Mutating a minibinder against a Haloechinothrix acyl-CoA thioester hydrolase

The target is an acyl-CoA thioester hydrolase from Haloechinothrix.

Target sequence: MPHQYPIQLRRADMDAYGHVNNVVYLSYIDEARQDMLASATGGGDLGENVVVAKHAISYLSPLVYRPERVRVDTVVRHVGDSSFTLAHEVRDEDTSYCRVESVLVAFDAVAGVSRHITDAERSALAGLT

Starting binder sequence: MDDDRVLGYAIVLEISLRGVRIRIPIARSKDRGIFGYDPNFADELKEFLEKVGREDLLPILLNSPGSPEEFADEFIRKLYNF

This is the structural model for those sequences.
């Protein structure tokens, strides 16, 4: 089962054409990612100890404002030595609106460089495939 | 991946170092399978590298071969040393 995070749409999310602004999708992704990483580590600091580095984004269907929520589905796609990839999908039951593949890097903020993913982090990420 | 229902593609760097955070679109496509570099990405990356003291990476911005996604992958590997 993917991690699922509900998103309440707002009028402020819409562009001049009445669709969710392309940049706003990344904000939904940010929320979902933070929730998933917090859940995976039991409230640990995986999010403080990784950085987002890259997004590859596919815009699939326009999303218009409505009061009904959409969700972000997230899975771990790949776990490398110092990085991992998340696959996100903004969707409802019938329609996929946007897919994002994000690369995250395990990071040592003091040293300012990457670090190895720990065995505990690797186990937590494996549970989210 | 190319999908017959894809309306557009983008490659975005979201990078953070030494308290500086920036989100730079480096490529966009209006059609499936066709990427072009965004015209301003090199200047934005140059400014970022200067702010964070990584001018050693400026040569990556000059005459980089490959696709925008290949560039982005090489850039983040060098920036974060992974």

All the structures and effects on binding described here come from computational prediction, and none has been measured in a laboratory.

What happens when the binder takes on L7M/N81D? L7, in its first strand, makes a backbone hydrogen bond with target Y59 and rests against L60 and S61. N81, in its tail, touches target V113 and hydrogen bonds to S114. The mutant scores about level with the starting design, which remains the running best. M7 keeps the old contacts and also lies against target Y59 and P62, while D81 holds S114 but lets go of V113, and binder I15 loses touch with target A53. The gains and losses may cancel, or each may matter little.

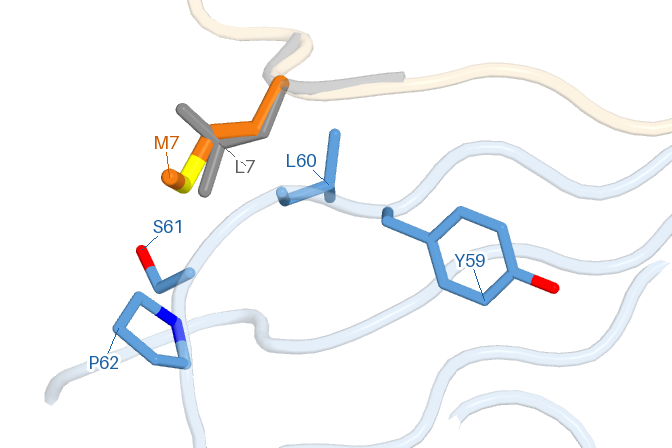
L7M beside target Y59, L60, S61 and P62, with the old side chain gray, the new one orange and target residues blue. Dashes in these pictures mark polar contacts in a single prediction; the discussion ignores those that don't recur across predictions.

How does E14H fare? E14, further along that strand, touches target V52, pairs with the backbone of A53 and hydrogen bonds to H55, while sitting near the like charge of D30. The mutation is predicted to weaken binding and is dropped. H14 keeps the bonds, removes the charge conflict and leans on target H55, but binder V12 loses its own packing against H55. That loss may outweigh the relief from repulsion.

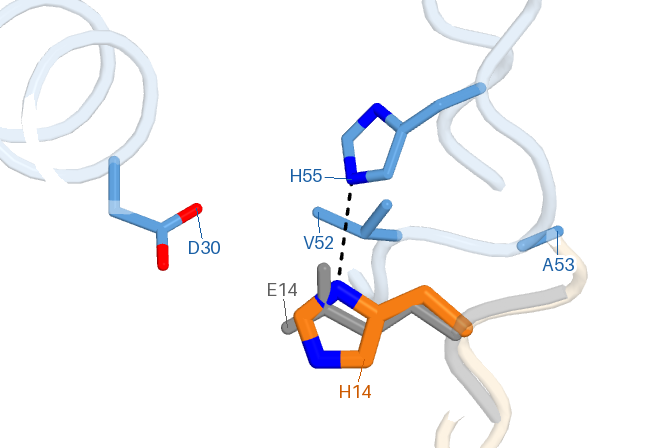
E14H with target D30, V52, A53 and H55.

What does an aromatic ring, L7Y, do where leucine meets target Y59, L60 and S61? Predicted binding is essentially unchanged, and leucine stays. Y7 lies against Y59 but gives up the backbone bond and the contacts with L60 and S61. Elsewhere, binder R21 approaches the like charge of target R33, and binder I15 slips away from target A53. Position 7 appears to tolerate several large side chains.

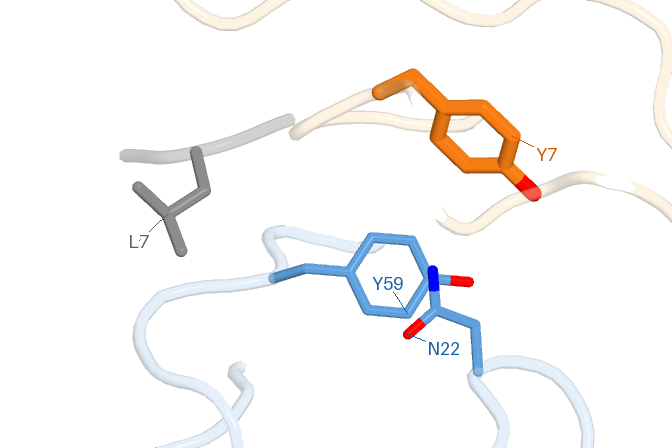
L7Y with target N22 and Y59, the old binder overlaid on the new pose.

What comes of removing a hydroxyl with Y80F? Y80, on the binder's third helix, sits among target V51, A53, V105 and F107 and makes backbone hydrogen bonds with S114. This mutant scores much like the starting design and is not adopted. F80 retains all of those contacts, suggesting that the ring is what suits this nonpolar patch and that the hydroxyl adds little.

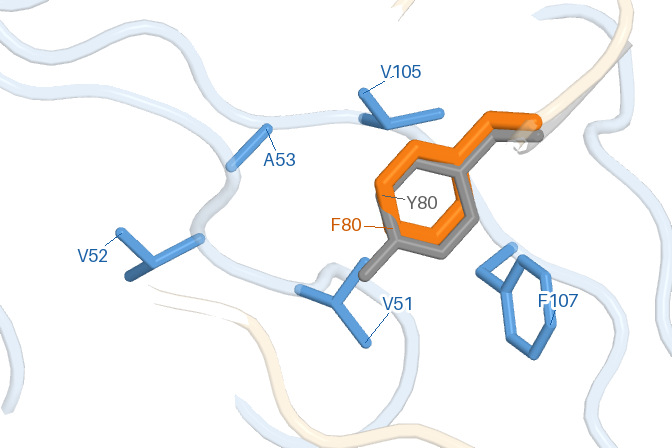
Y80F among target V51, V52, A53, V105 and F107.

And V6A, which trims a loop residue that rests on target L60 just ahead of the binder's first strand? It is predicted to boost binding and becomes the running best. A6 only grazes target S58, Y59 and L60, so its own contacts do not explain the gain. Perhaps losing the branched side chain lets the loop settle more easily.

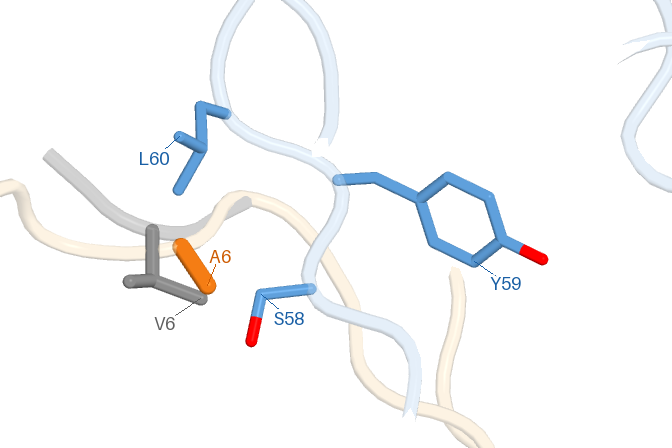
V6A beside target S58, Y59 and L60.

With A6 in place, what does I15L/S67D do? I15, in the first strand, now just brushes target A53, and the loop residue S67 has no lasting contact with the target. The mutant scores above the running best, so both mutations are carried forward with V6A. L15 still only brushes A53, and D67 finds no steady partner. The benefit may lie within the binder's fold, but the contacts do not show it, and neither mutation can be credited alone.

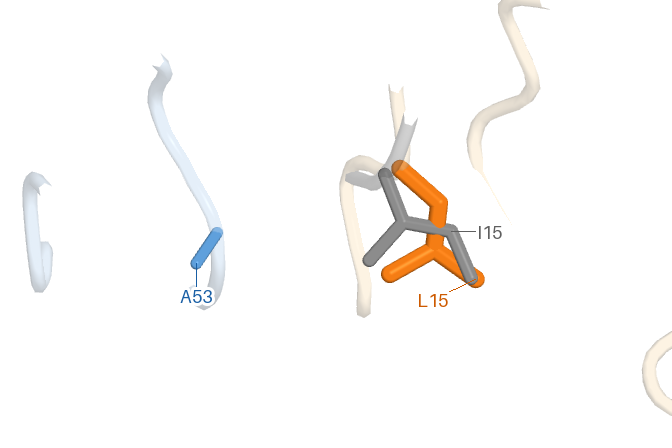
I15L next to target A53.

What follows from Y80N/F82Y? Binder Y80 covers target V51, A53, V105 and F107, while the terminal F82 lies against S83 and V105. The pair is predicted to diminish binding sharply and is rejected. The binder can no longer be placed reliably, so there are no new contacts to read. Small, polar asparagine is probably a poor substitute for a ring on this nonpolar surface, though the added hydroxyl at position 82 could also contribute.

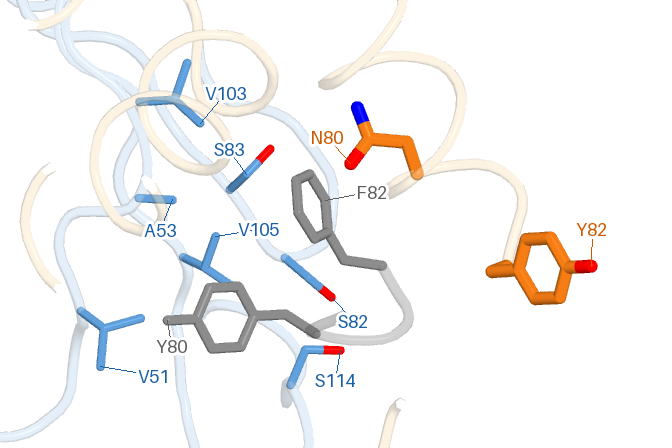
Y80N/F82Y overlaid on the earlier pose, with target V51, A53, S82, S83, V103, V105 and S114.

How about M1S/G8Y, at the other end of the binder? In the running best, M1 touches target A56, and G8 in the first strand pairs with the backbone of target Y59. The mutant scores far below the running best, and its position on the target is uncertain. One mutation removes a nonpolar side chain and the other adds bulk to a paired strand, so either could be responsible.

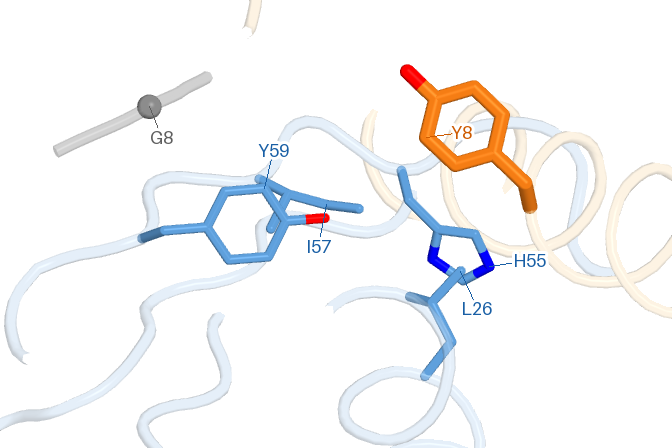
G8Y overlaid on the earlier pose, with target L26, H55, I57 and Y59.

Suppose the pair is M1S/R28T instead? It changes the methionine on target A56 along with an arginine in the binder's second strand that has no regular target partner. Binding is predicted to weaken greatly, no dependable complex emerges, and the pair is discarded. Suspicion falls on the shared M1S, although neither pair isolates it.

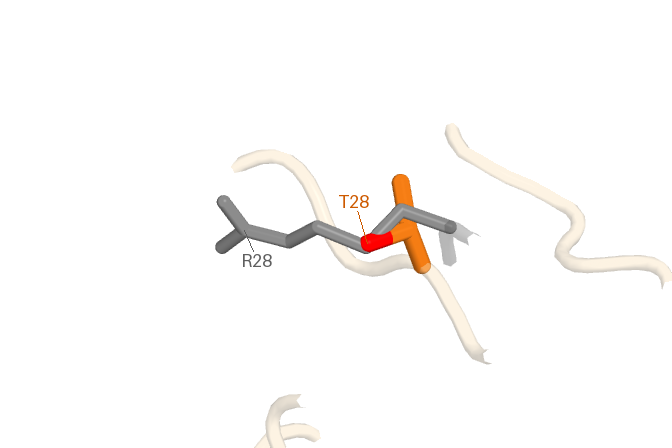
R28T overlaid on the earlier pose, with no target residue near enough to draw.

What does Y9R do to the first strand, where the tyrosine lies against target S58? It is predicted to diminish binding severely, and tyrosine stays. The modelled arrangement is too uncertain to show what arginine touches. A flat ring may cover the neighboring strand, or support the binder's own fold, in a way that a flexible, charged chain cannot.

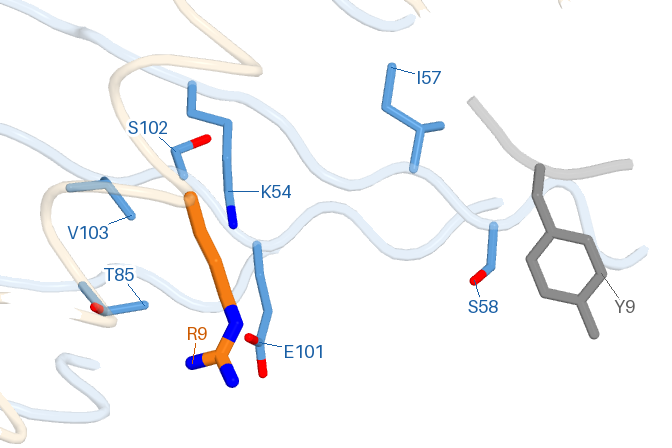
Y9R overlaid on the earlier pose, with target K54, I57, S58, T85, E101, S102 and V103.

Does the picture change with Y9R/L49V? Besides the tyrosine on target S58, this alters a leucine in the binder's first helix that makes no sustained target contact. The mutant again scores far below the running best, without a trustworthy placement. Y9R is enough to account for that, and L49V does not rescue it.

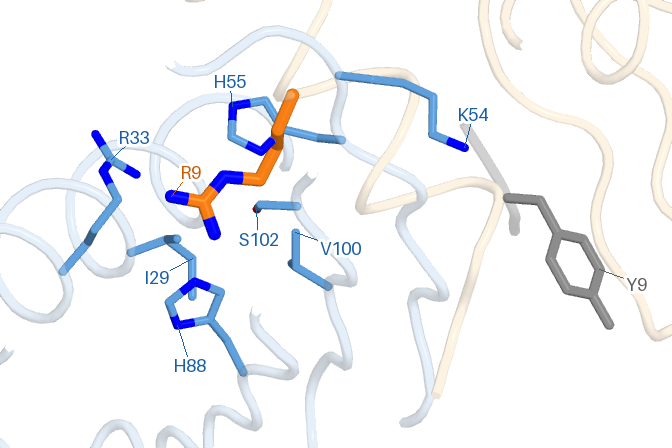
Y9R from this pair overlaid on the earlier pose, with target I29, R33, K54, H55, H88, V100 and S102.

What should we expect of D38S, at a binder loop position with no steady hold on the target? It is predicted to weaken binding greatly and is left behind. S38 has no steady contact either, yet the binder shifts, losing the salt bridge from its D3 to target R99 and the contact of its L7 with target S61. Aspartate often shapes loops by hydrogen bonding to nearby backbone, so D38 may support the interface indirectly.

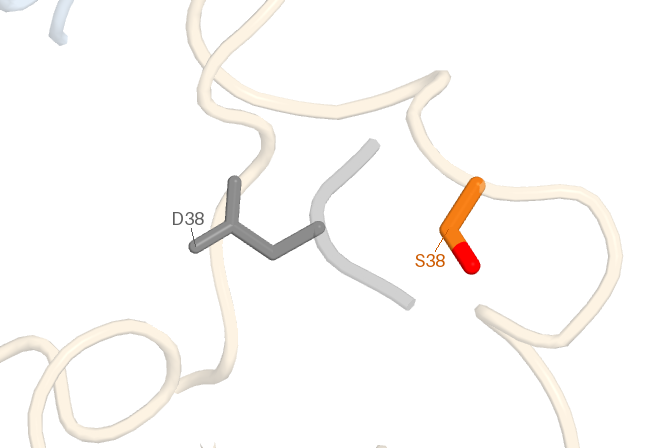
D38S with the old binder overlaid on the new pose and no target residue near enough to draw.

What does M1S do by itself, replacing the side chain that touches target A56? It scores far below the running best, and the binder has no well-defined position. Short, polar serine presumably cannot supply methionine's nonpolar contact, though that contact seems small for so large an effect. M1S alone could therefore explain both earlier pairs that contain it, leaving the effect of R28T unknown.

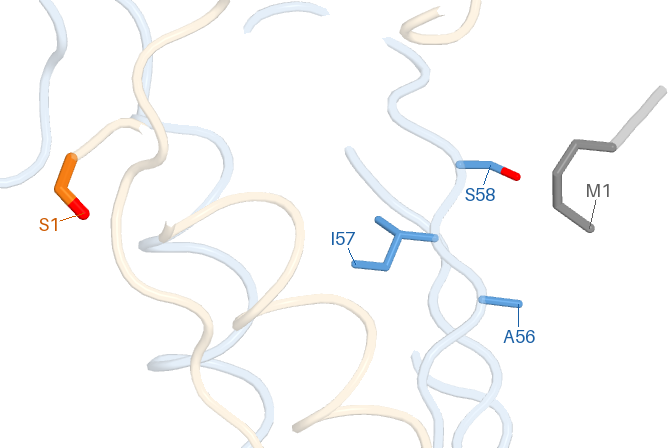
M1S overlaid on the earlier pose, with target A56, I57 and S58.

Where does M1S/I76V land? Binder M1 meets target A56, and I76, on the third helix, presses against target A53 and V103. Predicted binding falls steeply, the complex is uncertain, and neither mutation is kept. The shorter valine might leave a gap, but its effect cannot be separated from that of M1S.

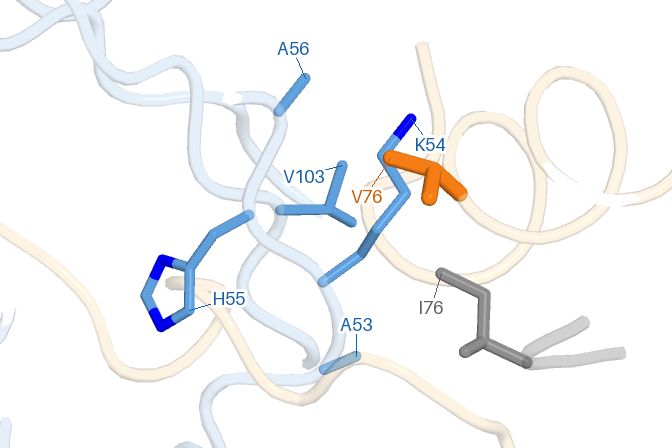
I76V overlaid on the earlier pose, with target A53, K54, H55, A56 and V103.

What if neighbors change together, as in G8Y/Y9R? Binder G8 bonds to the backbone of target Y59, and Y9 rests on target S58. The mutant scores far below the running best and yields no reliable contacts. Since Y9R does the same alone, this shows only that a tyrosine one position earlier does not make up for it.

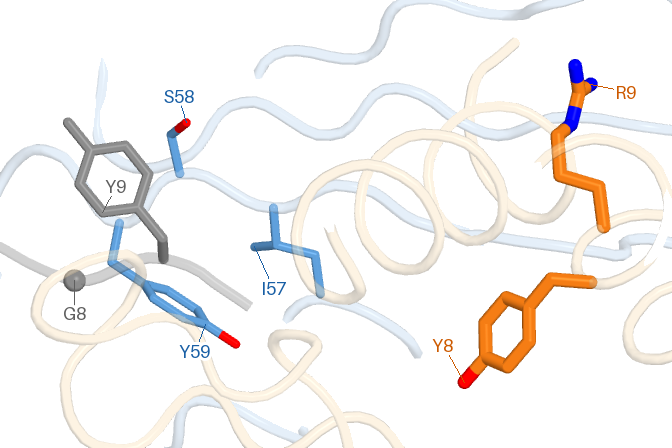
G8Y/Y9R overlaid on the earlier pose, with target I57, S58 and Y59.

How does the binder respond to E14H/Y80R? Its E14 lies along target V52, A53 and H55, and its Y80 occupies the patch formed by V51, A53, V105 and F107. The pair is predicted to diminish binding drastically and is set aside, with no credible arrangement to inspect. E14H cost less on its own in the starting design, which suggests, without proving, that a charged arginine suits the nonpolar patch poorly.

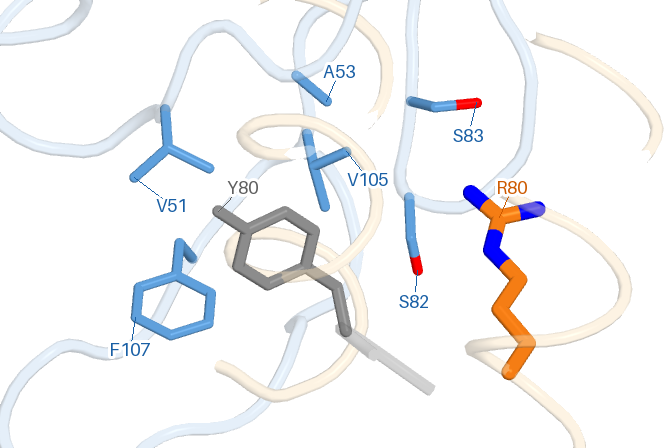
Y80R overlaid on the earlier pose, with target V51, A53, S82, S83, V105 and F107.

And what of G8Y alone, at the glycine paired with target Y59? It is predicted to weaken binding greatly, so glycine stays. The binder's placement is again in doubt. Tyrosine could in principle make the same backbone bond, so the likelier trouble is a lack of room for its ring, or a backbone shape that glycine adopts more readily.

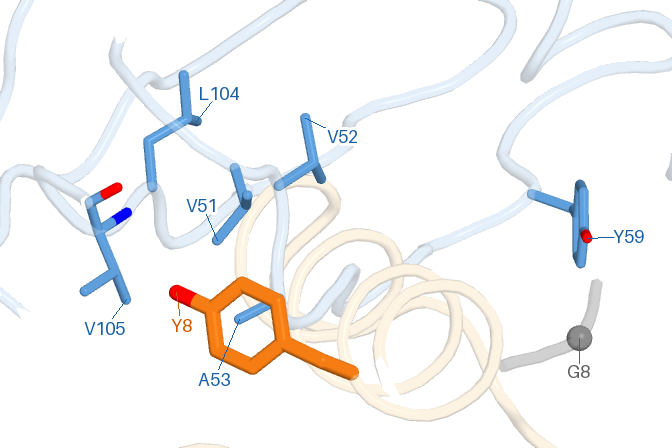
G8Y overlaid on the earlier pose, with target V51, V52, A53, Y59, L104 and V105.

The best design overall carries V6A/I15L/S67D. It scores far above the starting design, and its interface is predicted with confidence.

Final binder sequence: MDDDRALGYAIVLELSLRGVRIRIPIARSKDRGIFGYDPNFADELKEFLEKVGREDLLPILLNSPGDPEEFADEFIRKLYNF

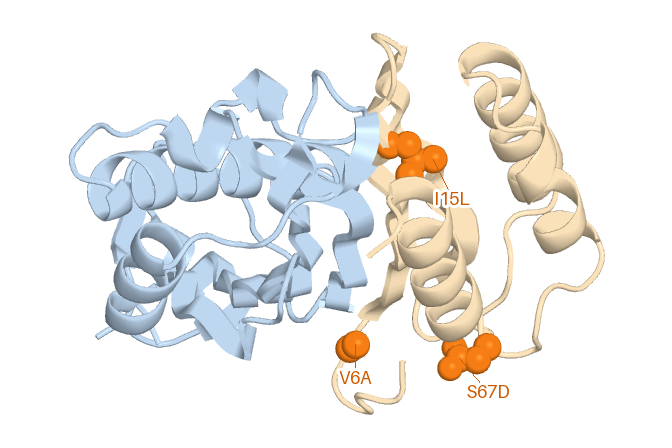
The whole final complex, with the target pale blue, the binder pale orange and the side chains that differ from the start as orange spheres.

What, then, does this target want? The predictions favor a binder strand, from L7 to E14, that pairs backbone to backbone with target Y59, I57, H55 and A53. Along it they prefer glycine to tyrosine at position 8, tyrosine to arginine at 9 and glutamate to histidine at 14, while position 7 accepts leucine, methionine or tyrosine. Ahead of the strand they favor methionine at 1, against target A56, and a small alanine at 6. Binder L15 and D67 are favored as a pair.

The third helix and tail cover the target's nonpolar patch with I76, F82 and an aromatic ring at 80, where tyrosine and phenylalanine serve about equally. Modelled salt bridges join binder E69 and D73 to target K54, binder R23 to target D30 and binder D3 to target R99, though none of these residues is mutated here. The predictions argue against bulk at position 8, serine at 1 and, less certainly, a small polar or charged residue at 80. They also favor keeping binder D38, since a residue with no steady target contact can still matter greatly to predicted binding.